Client: My target is a DUF4377 domain-containing protein from Flavobacteriaceae: MKAFILLFTLASLGFTKITQETVTMKASFDGFEDGYYYFTDEEDNNFYFETISKEAAEKYNLLEDEFIGETFEVTYKIETKTDENDEEYESYSIVKLQLIEEE

My starting antibody Fv is: VH: EVQLVQSGAEVKKPGESLKISCKGSGYTFTDYYIGWVRQMPGKGLEWMGIIDLDYGYIRYSPSFQGQVTISADKSITTAYLQWSSLKASDTAMYYCARSARHGHHRFDHWGQGTLVTVSS VL: DIVMTQTPLSSPVTLGQPASISCRSSQSLFIVQGGDLLYWLQQRPGQPPRLLIYEATKRDSGVPDRFSGSGAGTDFTLKISRVEAEDVGVYYCMQGLRHPITFGGGTKVEIK

What is the site like?

Consultant: It is mostly strands, with aromatic target residues Y36, Y38, F47 and Y48 alongside acidic D30, E33 and D34. Light CDR1 lies along target N46 to Y48, light CDR3 meets the acidic patch, and heavy CDR3 reaches target Y36 and Y48. Numbering is sequential along each chain. All structures and outcomes here are computed predictions, untested by experiment.

Client: Characterise the binding outcome of heavy H102→L.

Consultant: Predicted binding is unchanged. The histidine hydrogen-bonds to target Y36 and E50, whereas leucine simply rests against target Y36 and Y89. Heavy H104 also loses its bond to target Y48. These polar contacts seem dispensable, or nonpolar contact makes up for them. The starting design remains the baseline.

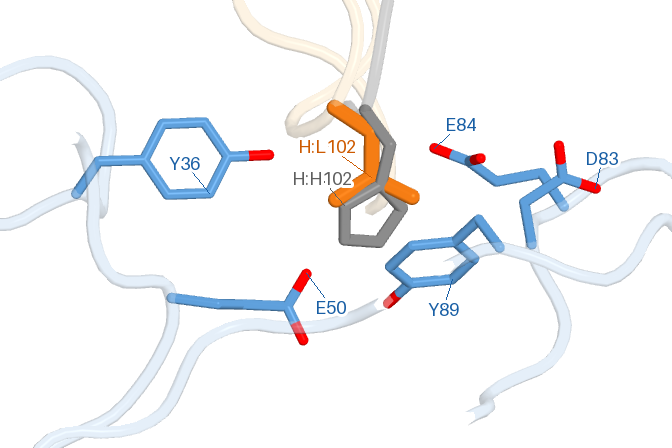
Heavy H102→L, with the old side chain gray, the new one orange, and target Y36, E50, D83, E84 and Y89 blue. In every panel, a dashed line is a polar contact in that particular model; only those that persist from model to model count as bonds in the text.

Client: Does the heavy R101→F mutant represent an improvement?

Consultant: No, modelled binding is neither better nor worse. The backbone hydrogen bond to target Y36 survives, another forms to target E84, and light R98 gains a salt bridge to target E33. A contact made through the backbone may explain why such different side chains both serve. Arginine stays.

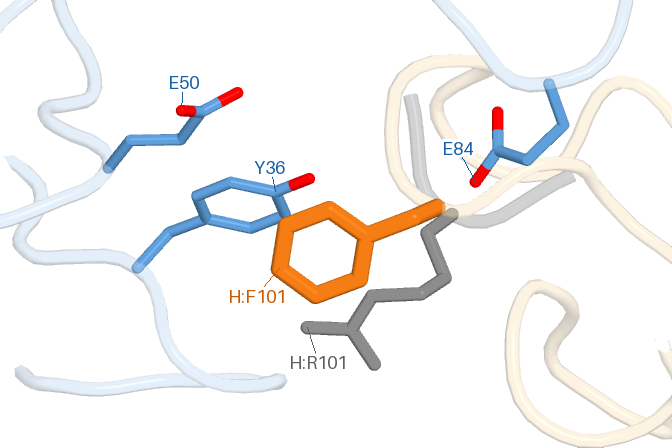
Heavy R101→F with target Y36, E50 and E84.

Client: Is binding worse or better with heavy H104→V and light F30→T?

Consultant: Neither, in the prediction. Valine lies against target Y36 and Y48 but cannot keep histidine's hydrogen bond to the latter. Threonine preserves the backbone bond from light position 30 to target N46. Elsewhere, heavy S99 gains a bond to target D34 while heavy H102 loses those to target Y36 and E50, so gains and losses may cancel. Neither mutation is kept.

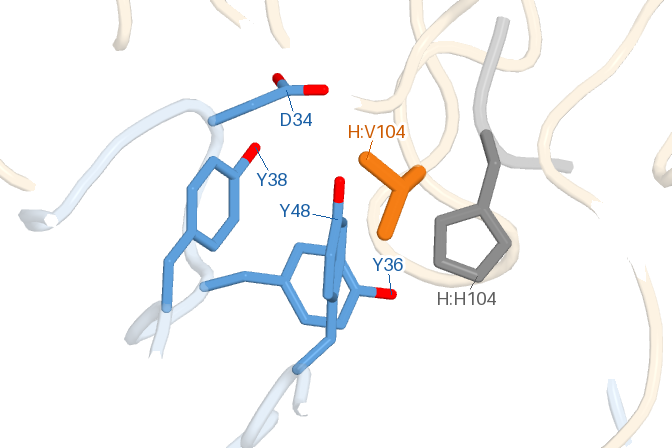
Heavy H104→V with target D34, Y36, Y38 and Y48.

Client: What is the outcome of heavy Y33→F together with light H99→S?

Consultant: Improved predicted binding, and both enter the baseline. Heavy Y33 has no lasting contact, but phenylalanine, lacking the hydroxyl, settles against target Y36. Serine keeps histidine's contacts with target E33 and gives up those with target D34, which heavy I50 and R59 now touch. Heavy Y32 also bonds to target E84, though heavy H102 loses hydrogen bonds. Better ring packing or extra room at the acidic patch could be responsible, and neither mutation can be credited alone.

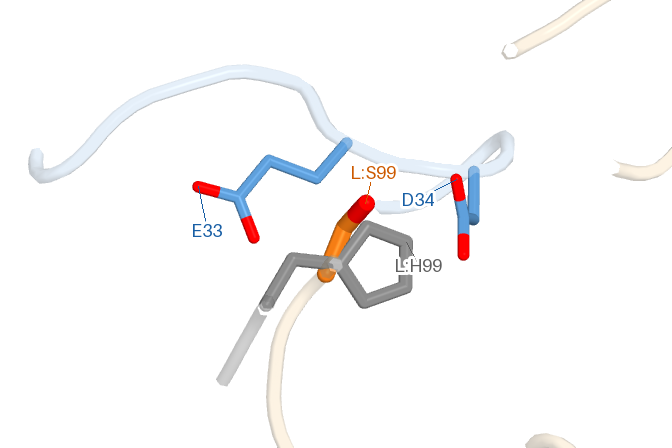
Light H99→S with target E33 and D34.

Client: Does heavy Y27→G improve on that baseline?

Consultant: No, computed binding is about the same, so tyrosine stays. Either residue only grazes target E84, and neighbouring heavy T28 gains contact with it in the mutant. The ring appears to contribute little at this edge of the site.

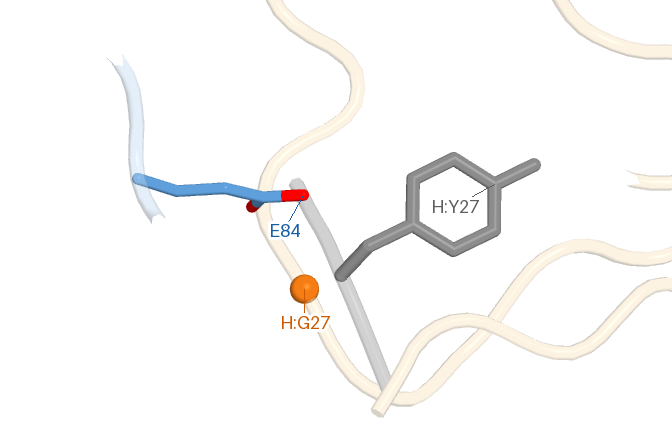
Heavy Y27→G with target E84.

Client: Is binding worse or better with heavy Y27→F and heavy H104→P?

Consultant: Worse, as modelled, and the pair is dropped. Heavy position 27 still only brushes target E84. In this baseline, heavy H104 sits among target Y36, Y38 and Y48 and hydrogen-bonds to Y38. Proline loses target Y38 altogether, despite a new backbone bond from heavy A100 to target Y36. That makes proline the likelier cause, though this mutant cannot separate the mutations.

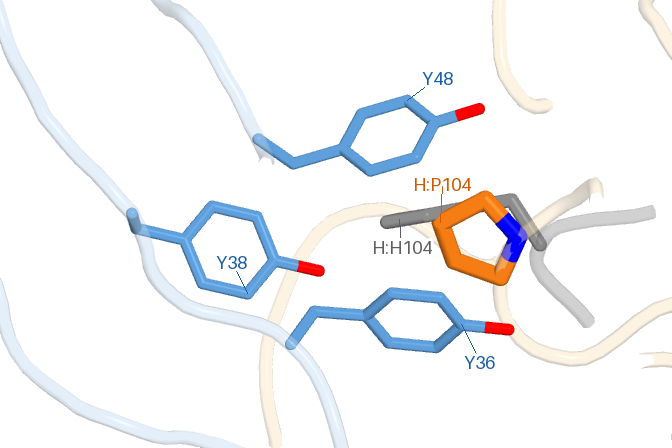
Heavy H104→P with target Y36, Y38 and Y48.

Client: Characterise the outcome of heavy Y57→D.

Consultant: Predicted binding is impaired. The tyrosine lies against target F32 and D34 and hydrogen-bonds to the latter's backbone, while aspartate holds no stable contact. Heavy R59 gains a salt bridge to target D34, apparently without compensating. A short, negative side chain probably lacks the reach and is repelled by this acidic patch. The baseline stands.

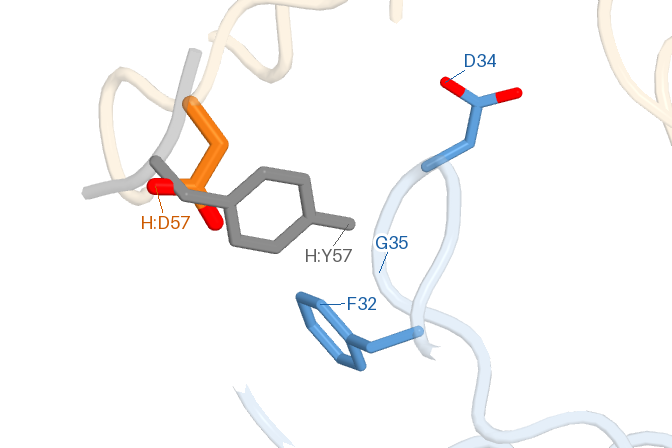
Heavy Y57→D with target F32, D34 and G35.

Client: Is the light S99→Y mutant an improvement?

Consultant: No, a predicted regression, so serine stays. Tyrosine trades serine's contacts with target E33 for packing and a hydrogen bond at target D34. Meanwhile heavy I50 leaves target D34, heavy F33 leaves target Y36, and heavy Y32 loses its bond to target E84. The large ring may crowd the heavy chain away.

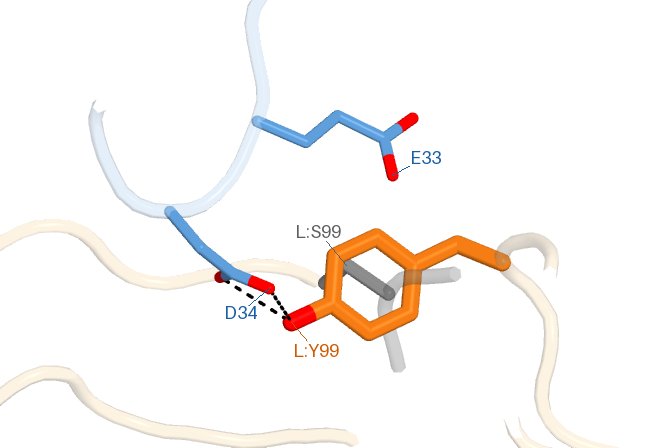
Light S99→Y with target E33 and D34.

Client: Is binding worse or better with heavy R101→G?

Consultant: It is expected to be worse, and arginine is retained. Arginine bonds to the backbone of target G35 and, through its own backbone, to target Y36. Glycine hardly reaches that tyrosine. Since phenylalanine is tolerated in the starting design, the trouble is probably glycine's flexibility or missing bulk more than the lost charge.

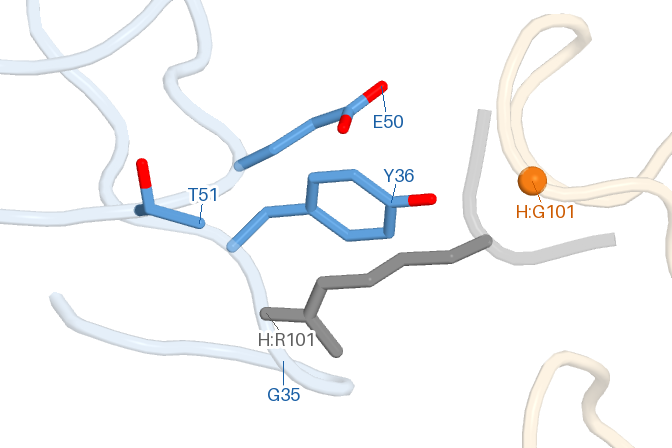
Heavy R101→G with target G35, Y36, E50 and T51.

Client: How would you characterise heavy R59→K?

Consultant: Impaired binding in the prediction, so it is set aside. Both side chains are positive and both touch target D34. Light R98 loses a hydrogen bond to the backbone of target D30, but the local contacts do not explain the result.

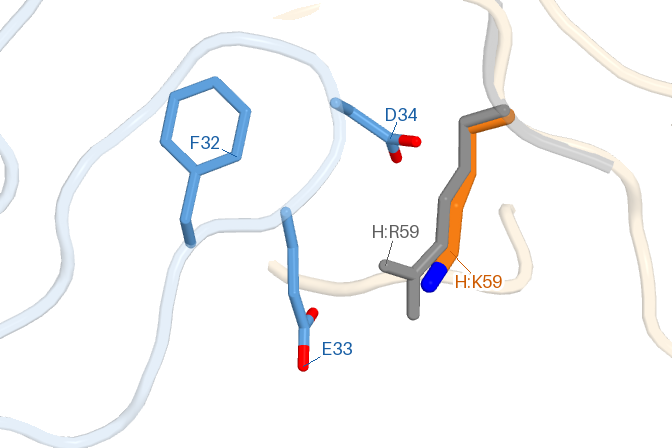
Heavy R59→K with target F32, E33 and D34.

Client: Does heavy H104→P on its own represent an improvement?

Consultant: No, modelled binding regresses, and histidine stays. Proline again keeps target Y36 and Y48 but loses the packing and hydrogen bond at target Y38. This mutation is therefore enough to do harm without heavy Y27→F.

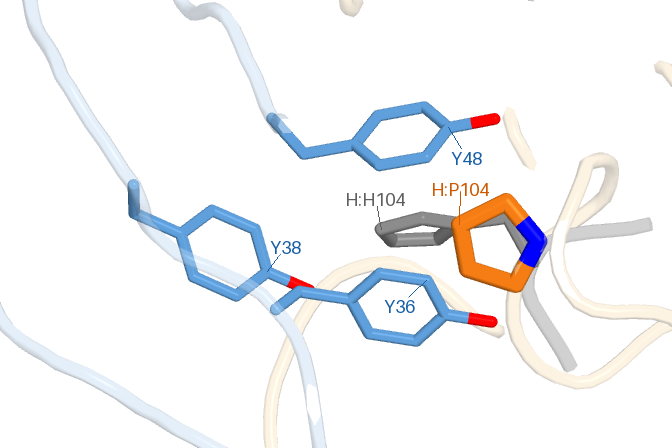
Heavy H104→P with target Y36, Y38 and Y48.

Client: Is binding worse or better with light L97→F?

Consultant: Better, by the prediction, and it joins the baseline. The backbone hydrogen bond to target Y38 persists, and the ring adds contact with target N46, although light F30 loses its backbone bond there. A broad, flat side chain plausibly covers the asparagine better than leucine does.

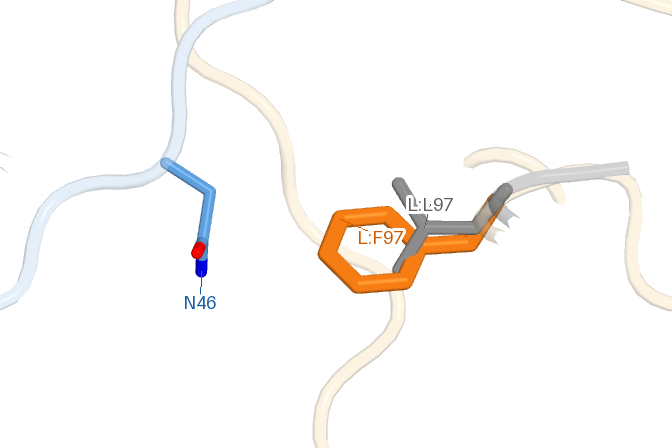
Light L97→F with target N46.

Client: Characterise heavy H104→P on this new baseline.

Consultant: Predicted binding is impaired, so the baseline holds. Here both histidine and proline lie against target Y36 and Y48, and the mutant even gains hydrogen bonds elsewhere, so losing target Y38 cannot be the whole explanation. Given that valine is tolerated in an earlier paired mutant, proline's rigid backbone and missing amide hydrogen may be what this loop resists.

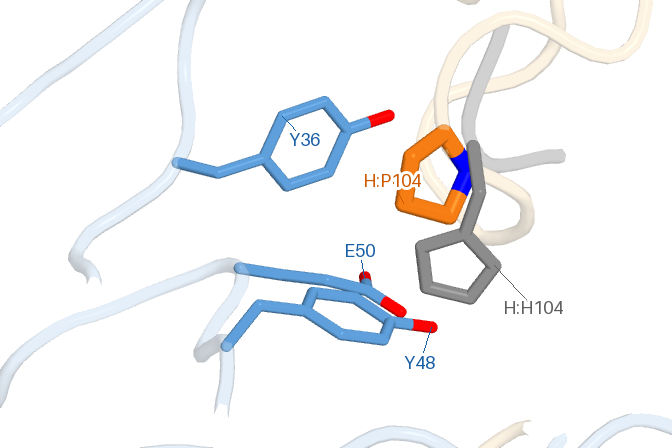
Heavy H104→P with target Y36, Y48 and E50.

Client: Does the light G34→K mutant improve binding?

Consultant: Yes, a predicted improvement, and it is carried forward. Glycine makes no sustained contact, whereas lysine reaches target Y48. Heavy Y55 also meets target T51, and heavy R101 meets target E50. Lysine's long chain can lie along an aromatic ring, and its charge may suit this acidic target, though it forms no salt bridge.

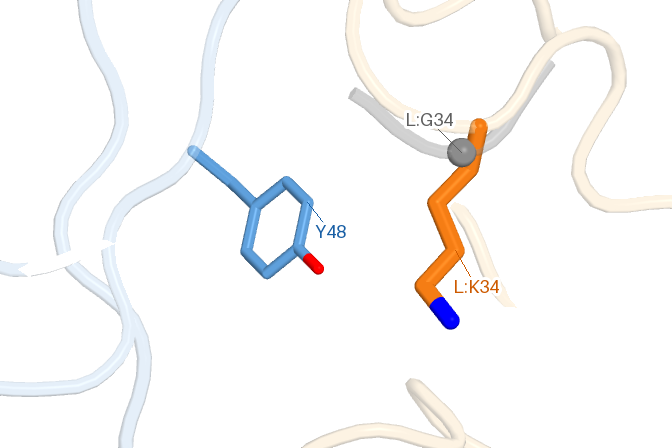
Light G34→K with target Y48.

Client: Is binding worse or better with heavy Y27→T and light K34→L?

Consultant: Worse, as computed, and neither is kept. Threonine gains a hydrogen bond to target E84, leucine still touches target Y48, and light R98 gains a salt bridge to target D30, so the contacts do not account for the decline. Losing lysine's charge might matter, but the two mutations are not separated.

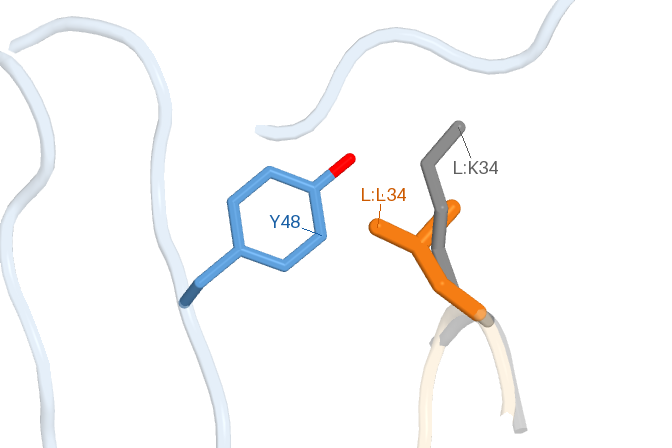
Light K34→L with target Y48.

Client: Which design is best overall?

Consultant: The one carrying heavy Y33→F and light G34→K, L97→F and H99→S. Its predicted binding is far better than the starting design's, and its interface is modelled with confidence. Its sequence is: VH: EVQLVQSGAEVKKPGESLKISCKGSGYTFTDYFIGWVRQMPGKGLEWMGIIDLDYGYIRYSPSFQGQVTISADKSITTAYLQWSSLKASDTAMYYCARSARHGHHRFDHWGQGTLVTVSS VL: DIVMTQTPLSSPVTLGQPASISCRSSQSLFIVQKGDLLYWLQQRPGQPPRLLIYEATKRDSGVPDRFSGSGAGTDFTLKISRVEAEDVGVYYCMQGFRSPITFGGGTKVEIK

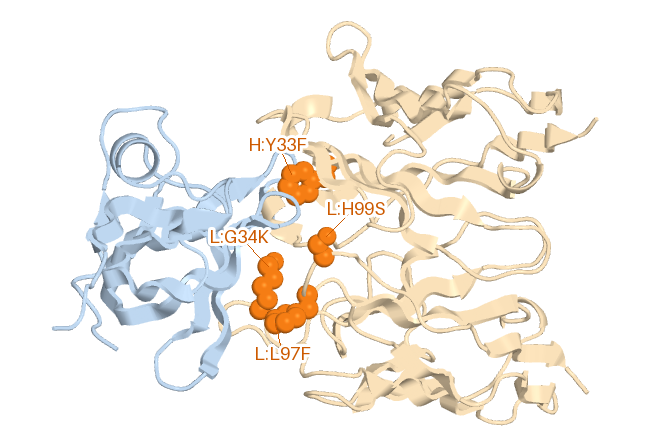
The whole final complex, with the target pale blue, the binder pale orange, and side chains that differ from the start as orange spheres.

Client: What does this target want from a binder?

Consultant: The predictions favor covering its aromatic strands while keeping backbone hydrogen bonds. Light I31, V32 and Q33 run along target N45 to Y48, supported by lysine at light 34 and phenylalanine at light 97. Heavy F33, H104 and H105 gather around target Y36. Around the acidic patch, they favor tyrosine at heavy 57, arginine at heavy 59 and a small serine at light 99, with light R98 pairing with target E33. The gain from heavy F33 and light S99 is seen only as a pair.

They disfavor proline at heavy 104, glycine at heavy 101, aspartate at heavy 57, tyrosine at light 99 and even the conservative lysine at heavy 59, as well as threonine at heavy 27 combined with leucine at light 34. Glycine at heavy 27, phenylalanine at heavy 101 and leucine at heavy 102 are tolerated without benefit. An added hydrogen bond or salt bridge does not by itself signal better predicted binding.